The target is a hemerythrin-like domain-containing protein from Betaproteobacteria: MNMEWQEKYKIGNADIDASQKALFELSSQIASSDDWMTLRPMIVSLFKHMQTQFELEEALMAQVNFPGAQAHAQDHQNLLARLRDRSMDVGKGHMNKKAIVGVTTDWAHRHVVNQDAELAHYLAAWA

The starting design is a 64-residue minibinder: MNRPKYSEKEVRAAADALIAAYEETGSEEARQNIYFLLELLYEFDRDAYRIFLSVLRAHGVYFN

This is the structural model for those sequences.
């Protein structure tokens, strides 16, 4: 699975773009690790990073009155809920890394490519 | 952003399963599974975290 961040994913906000790149990097590290002692703290970090990034995006969407803000934020909630549920499966002893990688893959290949690109197009026209 | 809330029943069931595995094996992996769930609940739901801690204490399982 390719979790490589690309310049074309930038939305034009320095803090969000840096956070997005770091989240891609962490997602890639998780996908490539087979050691659960290493994976556990990375999963906690993944949730915290994703939550923080989504908060930054939602604040920006509110600032610029992005028409798609509600639908975009709902997708954030769905992704976070899935990550929480799959992380809790691991916390209960059901060691399913593939399911966690499935959430990050969906974020990287669907949400970033579609939802964040929509925001990026709006921001480019807004200024 | 809404945070998930975990029911007391759900938390107790998870705690009982992890504690049973730890009591059976005594392994470092089983201990780390308990610690991992504590860390997740601290981030996800502080009320659930406190419930989990109370279950651990009731079984004589302590972390520093």
């Amino acid at each position: 699975m390719n979790m490589e961040w690309q310049e074309k994913y930038k939305i034009g906000n320095a803090d969000i773009d840096a956070s997005q790149k770091a989240l891609f990097e962490l997602s890639s590290q998780i996908a490539s690790s087979d050691d659960w002692m290493t994976l556990r703290p990375m999963i906690v970090s993944l949730f915290k990073h994703m939550q923080t990034q989504f908060e930054l995006e939602e604040a920006l969407m509110a600032q610029v009155n992005f028409p798609g803000a509600q639908a975009h934020a709902q997708d954030h909630q769905n992704l976070l809920a899935r990550l929480r549920d799959r992380s809790m499966d691991v916390g209960k002893g059901h060691m399913n890394k593939k399911a966690i990688v499935g959430v990050t893959t969906d974020w990287a290949h669907r949400h970033v490519v579609n939802q964040d690109a929509e925001l990026a197009h709006y921001l480019a026209a807004w200024a | 952003m809404n945070r998930p809330k975990y029911s007391e029943k759900e938390v107790r069931a998870a705690a009982d399963a992890l504690i049973a595995a730890y009591e059976e094996t005594g392994s470092e992996e089983a201990r780390q599974n308990i610690y991992f769930l504590l860390e997740l609940l601290y981030e996800f739901d502080r009320d659930a975290y406190r419930i989990f801690l109370s279950v651990l204490r009731a079984h004589g399982v302590y972390f520093n």

The site lies mostly on the target's helices, where hydrophobic residues such as Val44, Phe47, Leu80, Met88 and Val90 sit among charged ones, including Arg40, Glu55, Arg84 and Asp85. All structures and binding effects here are computed, not measured in a laboratory.

Each step mutates the parent sequence, meaning the best design so far. The starting design has no reliable predicted position on the target, so its contacts are unknown.

## Step 1: Phe36Arg

An aromatic residue in the binder's second helix becomes positively charged. Is the Phe36Arg variant predicted to bind less well than the parent sequence?

Result: Yes, less well. Neither design is placed reliably, so contacts cannot explain the drop.

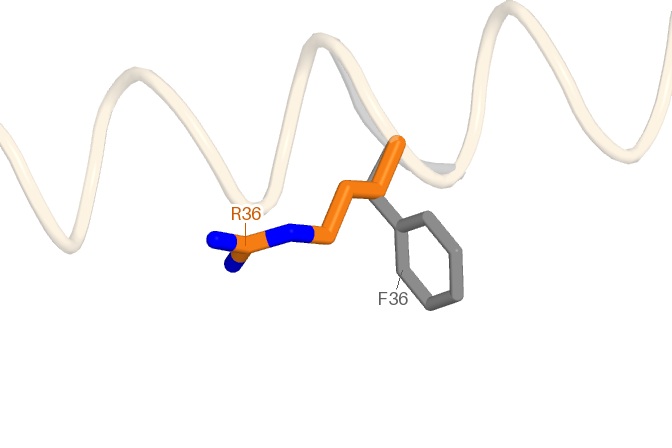
Phe36Arg, with the old side chain gray and the new one orange; target residues are blue in close-ups, but none is near enough to draw here. Each close-up shows one of several predicted models, with close polar atoms joined by dashes; the text follows the consensus of the predictions, so the two can differ.

## Step 2: Met1Ser

The binder's first residue, in a loop, becomes small and polar. Would Met1Ser change predicted binding?

Result: No, essentially not. The binding position remains uncertain, and the parent sequence keeps Met1.

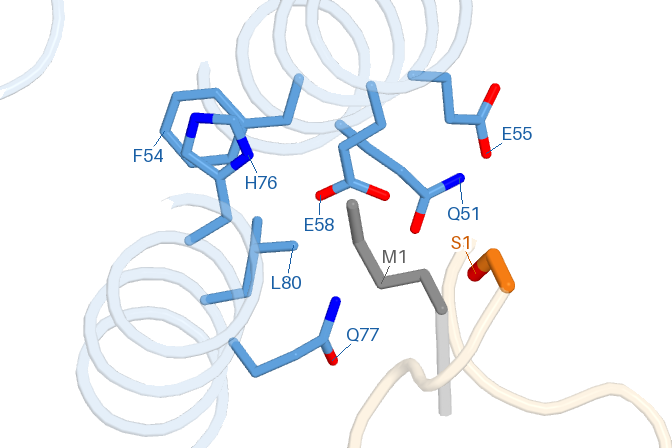
Met1Ser, with target residues including Gln51, Phe54, Glu58 and Leu80.

## Step 3: Leu40Pro

Proline replaces a leucine in the binder's second helix. Is Leu40Pro expected to at least match the parent sequence?

Result: No, it falls short. There are no trustworthy contacts to inspect, though proline lacks a backbone amide hydrogen and may disturb the helix.

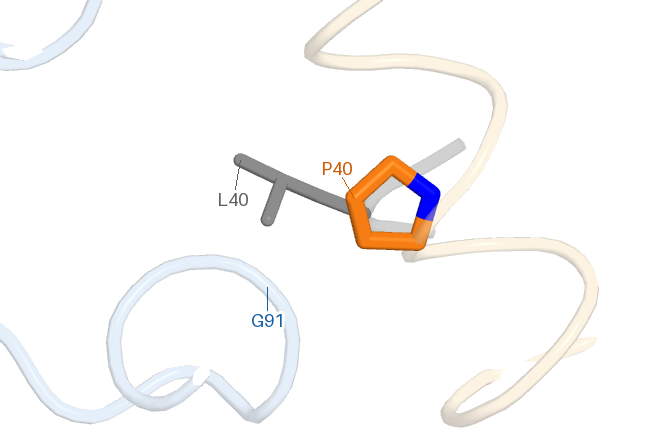
Leu40Pro, shown with target Gly91.

## Step 4: Leu40Asn

The same leucine becomes asparagine, which is similarly branched but polar. Is Leu40Asn predicted to bind more tightly than the parent sequence?

Result: No, binding is weaker. Lost hydrophobic surface is a possible cause, but no dependable complex is available to check it.

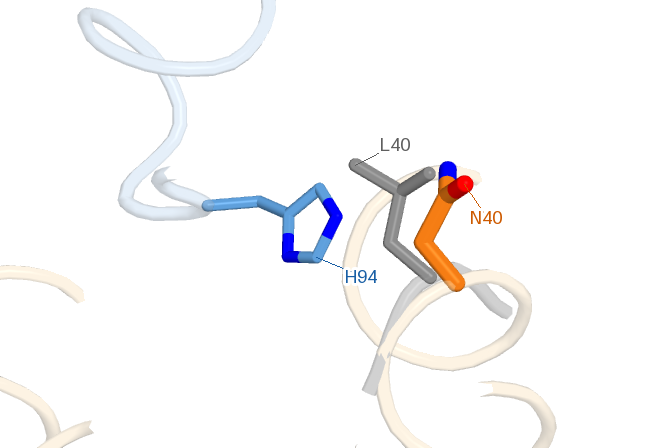
Leu40Asn, shown with target His94.

## Step 5: Phe36Asn and Phe44Trp

Two phenylalanines in the binder's second helix change, one to a small amide and one to a larger ring system. Does Phe36Asn with Phe44Trp bind less well in the model?

Result: Yes, less well. Placement is still uncertain, and the two mutations' effects cannot be separated.

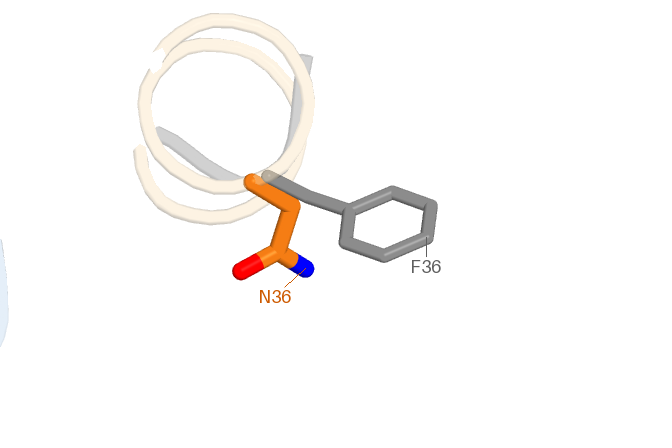
Phe36Asn, with no target residue near enough to draw.

## Step 6: Glu10Asp

An acidic side chain in the binder's first helix shortens by one carbon. Would Glu10Asp make any difference to predicted binding?

Result: Yes, it binds far more strongly, and the mutation is carried forward. The binder now has a credible position, yet Asp10 only grazes target Met88. A shorter side chain may be easier to accommodate, but this contact hardly explains so large a gain.

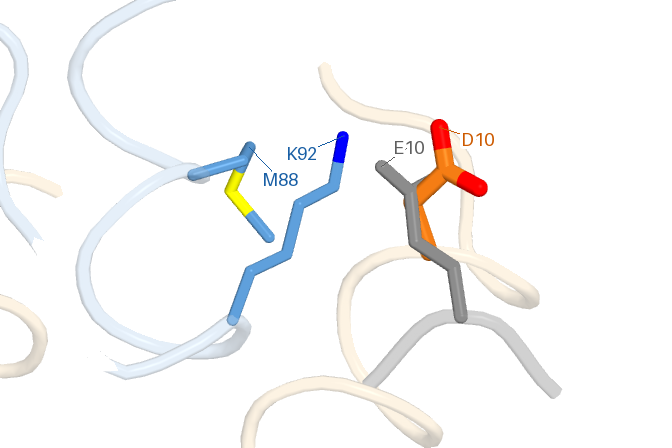
Glu10Asp, with target Met88 and Lys92.

## Step 7: Glu29Val

Glu29, in the binder's second helix, lightly brushes target Trp36 and Arg40. Is Glu29Val expected to bind at least as well as the parent sequence?

Result: No, it falls far short. The model can no longer place the binder reliably. Valine may sacrifice a longer-range attraction to Arg40 or suit the helix poorly, since the faint direct contacts explain little.

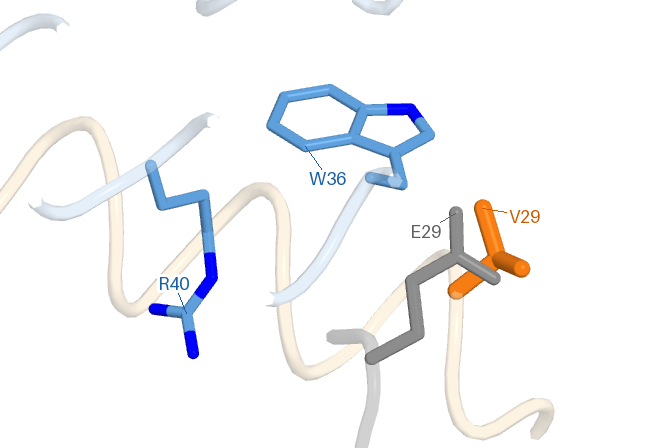
Glu29Val, with target Trp36 and Arg40.

## Step 8: Arg3Tyr

Arg3, in the binder's opening loop, rests against and hydrogen-bonds to target Gln51, and forms a salt bridge with target Glu55. Is Arg3Tyr predicted to bind more tightly?

Result: Yes, more tightly, and Tyr3 joins the parent sequence. Its ring lies against target Gln51 and Leu80, suggesting that covering hydrophobic surface is worth more here than the salt bridge. Elsewhere, binder Met1 reaches target His76, and binder Phe36 takes over from Leu40 in touching target Ser87.

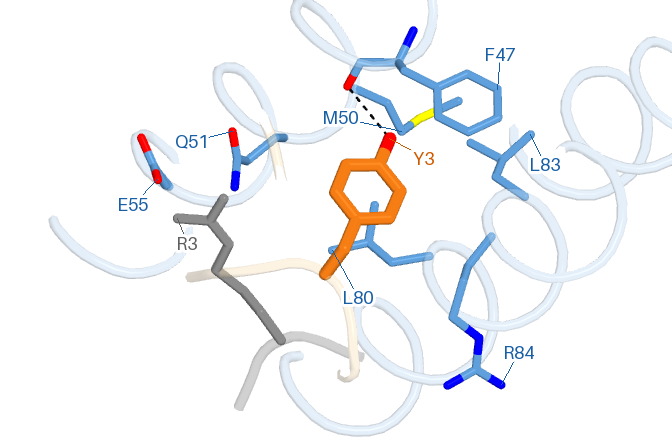
Arg3Tyr, with target residues including Phe47, Gln51, Glu55 and Leu80.

## Step 9: Tyr6Phe and Asn33Asp

The binder's loop residue Tyr6 leans on target Arg84 and Met88 and hydrogen-bonds to Ser87. Asn33, in its second helix, hydrogen-bonds to target Arg40 and touches Val90. Does Tyr6Phe with Asn33Asp weaken predicted binding?

Result: Yes, it binds less well. Both residues keep their packing partners, and Asp33 forms a salt bridge with Arg40, but Phe6 has no hydroxyl to offer Ser87. That missing bond may matter, although neither mutation is tested alone.

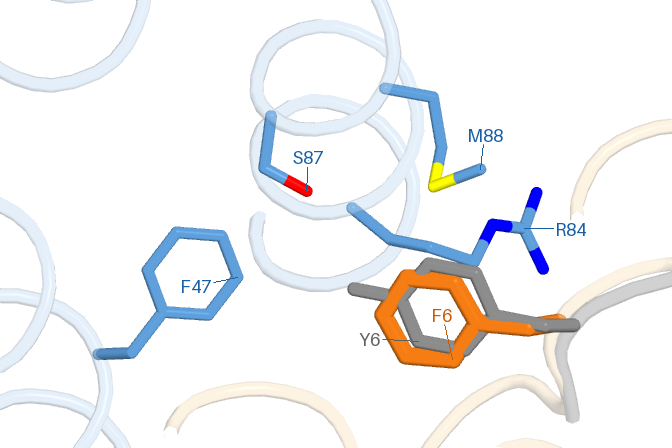
Tyr6Phe, with target Phe47, Arg84, Ser87 and Met88.

## Step 10: Tyr3Asp

Binder Tyr3 lies against target Gln51 and Leu80. Would Tyr3Asp, which puts a short acid there, alter modelled binding?

Result: Yes, it binds far more weakly. No reliable binding position remains. Aspartate probably covers too little hydrophobic surface and may be repelled by target Glu55, the earlier arginine's partner.

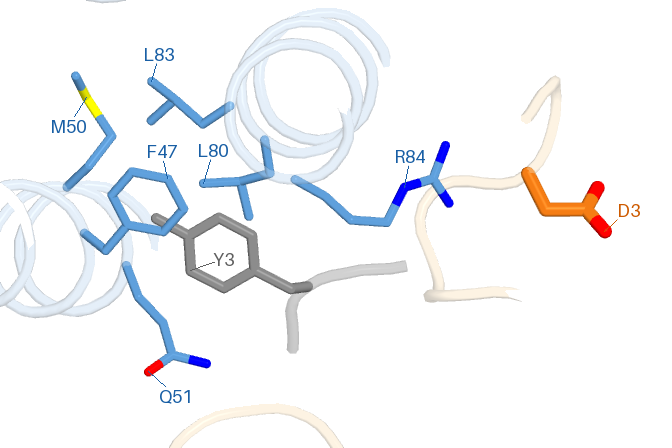
Tyr3Asp, with target residues including Phe47, Gln51, Leu80 and Leu83.

## Step 11: Asp10Arg

Binder Asp10 makes only glancing contact with target Met88. Asp10Arg lengthens the side chain and reverses its charge. Is it predicted to keep up with the parent sequence?

Result: No, it falls far short. Arg10 forms a salt bridge with target Asp85 but also approaches the positive Arg84, while binder Gln32 and Asn33 lose contacts with target Arg40. Repulsion may contribute, but glutamate also does poorly here, so length is a plausible shared problem.

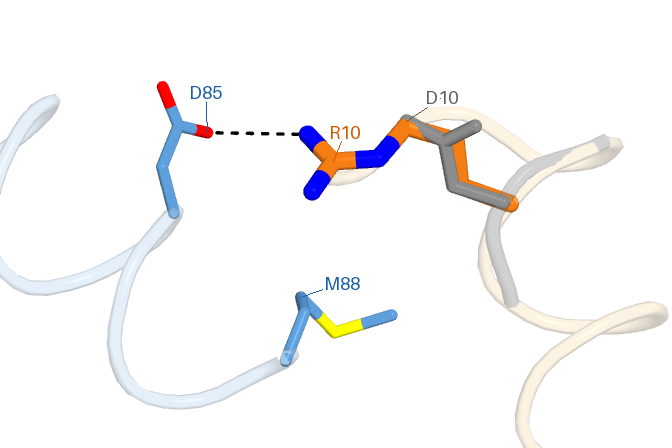
Asp10Arg, with target Asp85 and Met88.

## Step 12: Leu37Phe

Leu37, in the binder's second helix, nestles against target Met88 and Val90. Does Leu37Phe tighten predicted binding?

Result: No, binding is weaker. The ring keeps Met88 but loses Val90. Binder Asn33 loses its hydrogen bond to target Arg40, and binder Phe36 its contact with target Ser87, suggesting that the extra bulk unsettles neighbouring residues.

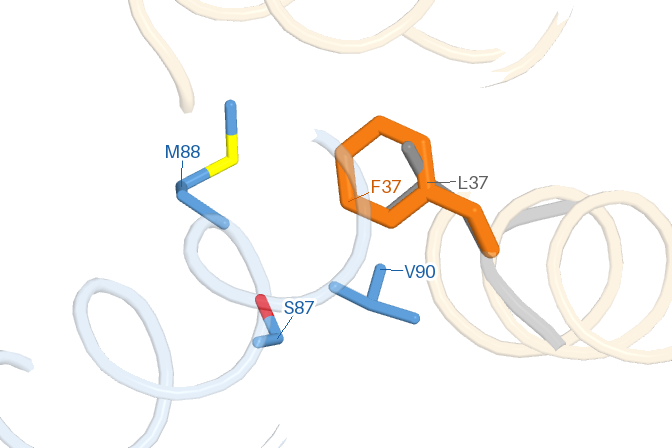
Leu37Phe, with target Ser87, Met88 and Val90.

## Step 13: Tyr6Trp

Binder Tyr6 touches target Arg84 and Met88 and hydrogen-bonds to Ser87. Is the Tyr6Trp variant expected to bind less well than the parent sequence?

Result: No, it binds better, and Trp6 is kept. It preserves all these interactions, probably because indole combines a broader face with a hydrogen-bond donor. Binder Asp10 now sits firmly against Met88. Target Arg40 trades its hydrogen bond with binder Asn33 for one with Gln32, and gains a salt bridge with binder Glu39.

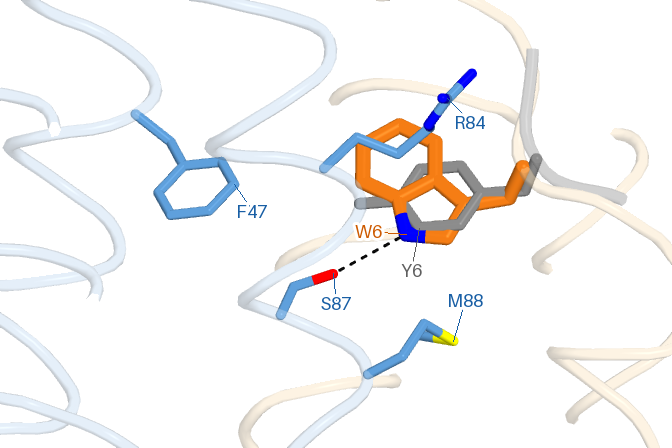
Tyr6Trp, with target Phe47, Arg84, Ser87 and Met88.

## Step 14: Leu40Met

Binder Leu40 now rests on target Val44 and Phe47. Would Leu40Met, with its longer, more flexible side chain, change predicted binding?

Result: Yes, it binds more weakly. Met40 keeps both partners and adds target Ser87. The binder's opening loop also gains contacts, but Met1 and Tyr3 lose hydrogen bonds to target Gln51 and Phe47, respectively. Those losses may outweigh the additions.

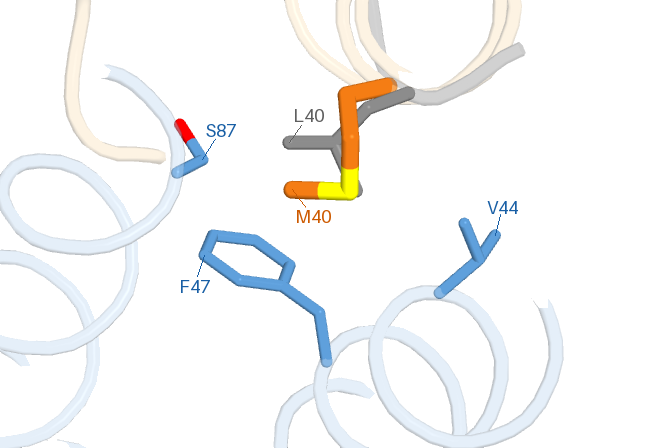
Leu40Met, with target Val44, Phe47 and Ser87.

## Step 15: Trp6Glu

Binder Trp6 covers target Arg84 and Met88 and hydrogen-bonds to Ser87. If the parent sequence sets the bar, is Trp6Glu predicted to clear it?

Result: No, it falls far short. Glu6 forms salt bridges with target Arg84 and Lys92 and still touches Met88, but the Ser87 bond disappears and the binder shifts. Charge pairing apparently cannot replace a large, hydrogen-bonding ring here.

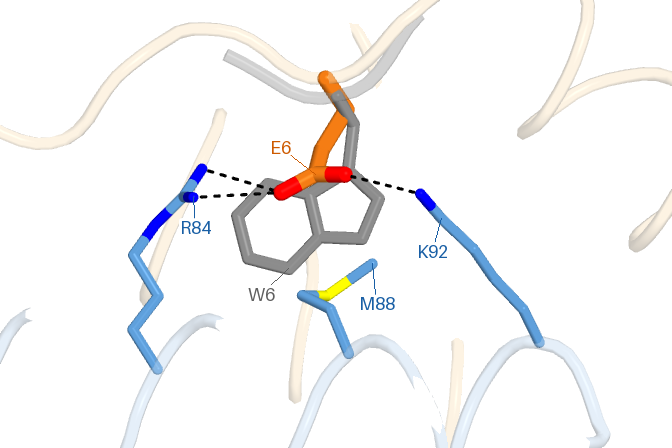
Trp6Glu, with target Arg84, Met88 and Lys92.

## Step 16: Leu40Trp

Leu40Trp puts the largest side chain where binder Leu40 meets target Val44 and Phe47. Does it bind more tightly in the model?

Result: No, binding is far weaker. The binder's placement becomes uncertain. Tryptophan may simply be too bulky, and the mutations at this position together suggest a space suited to leucine's size and shape.

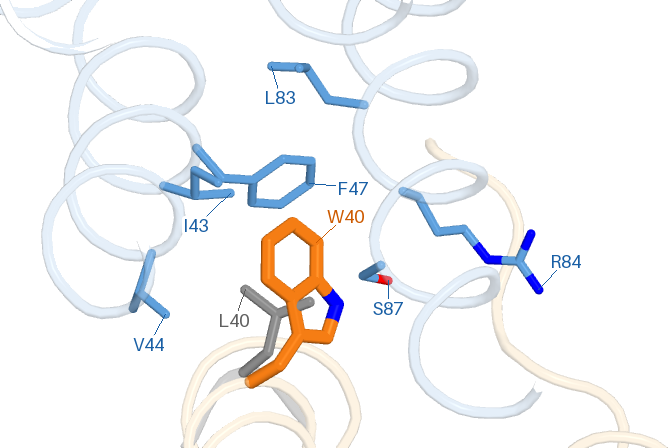
Leu40Trp, with target residues including Ile43, Val44, Phe47 and Ser87.

## Step 17: Met1Val and Leu18Val

Binder Met1 touches target Glu58, His76, Gln77 and Leu80, with a backbone hydrogen bond to Gln51. Leu18, in the binder's first helix, meets target Val90 and Gly91. Is Met1Val with Leu18Val predicted to bind less well than the parent sequence?

Result: No, it binds better, and both mutations are kept. Val1 retains the backbone bond and settles against target Phe54, Glu55 and Glu58, while Val18 touches only Val90. Binder Asn33 gains a hydrogen bond to the backbone of target Gly93, and binder Leu37 loses target Met88. The smaller side chains may improve the fit, but neither can be credited alone.

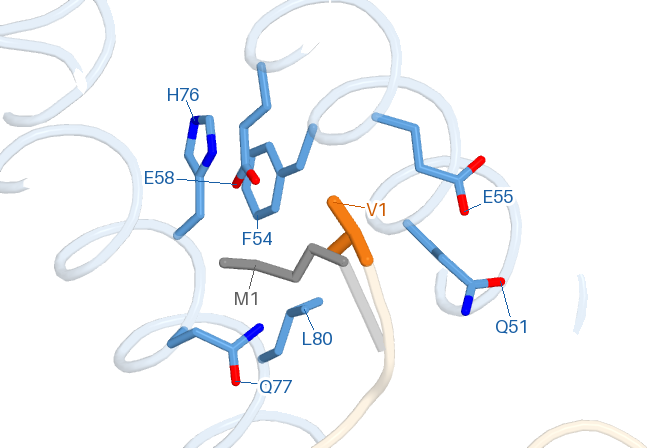
Met1Val, with target residues including Gln51, Phe54, Glu55 and Glu58.

## What the target wants

The best design overall carries Met1Val, Arg3Tyr, Tyr6Trp, Glu10Asp and Leu18Val, and is predicted to bind far better than the start: VNYPKWSEKDVRAAADAVIAAYEETGSEEARQNIYFLLELLYEFDRDAYRIFLSVLRAHGVYFN

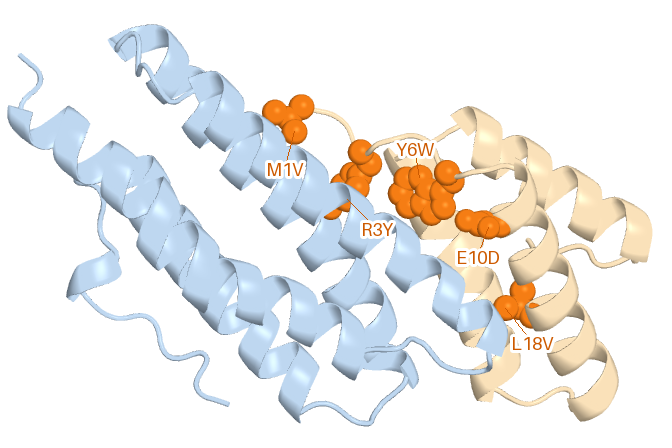
The final complex, with the target pale blue, the binder pale orange and side chains that differ from the start as orange spheres.

The binder's opening loop and second helix carry most of the modelled interface. In the loop, the predictions favor aromatic side chains that can also hydrogen-bond. Tyr3 lies against target Phe47, Leu80 and Leu83 and bonds to the Phe47 backbone, while Trp6 covers target Arg84 and Met88 and bonds to Ser87. Short aspartate is preferred at binder position 10, and valines at 1 and 18 are favored as a pair.

Along the second helix, the predictions favor keeping the hydrophobic Phe36, Leu37 and Leu40, which together cover a target patch including Val44, Phe47 and Val90. Glu29 is also worth keeping despite its modest contact. Binder Glu39 and Glu43 pair with target Arg40 and Lys48, though neither is tested by mutation.

The predictions argue against acids at binder positions 3 and 6, longer charged residues at 10, arginine at 36, aromatic bulk at 37 or 40, and proline, asparagine or methionine at 40. On this surface, a well-fitting side chain appears to matter more than an added salt bridge.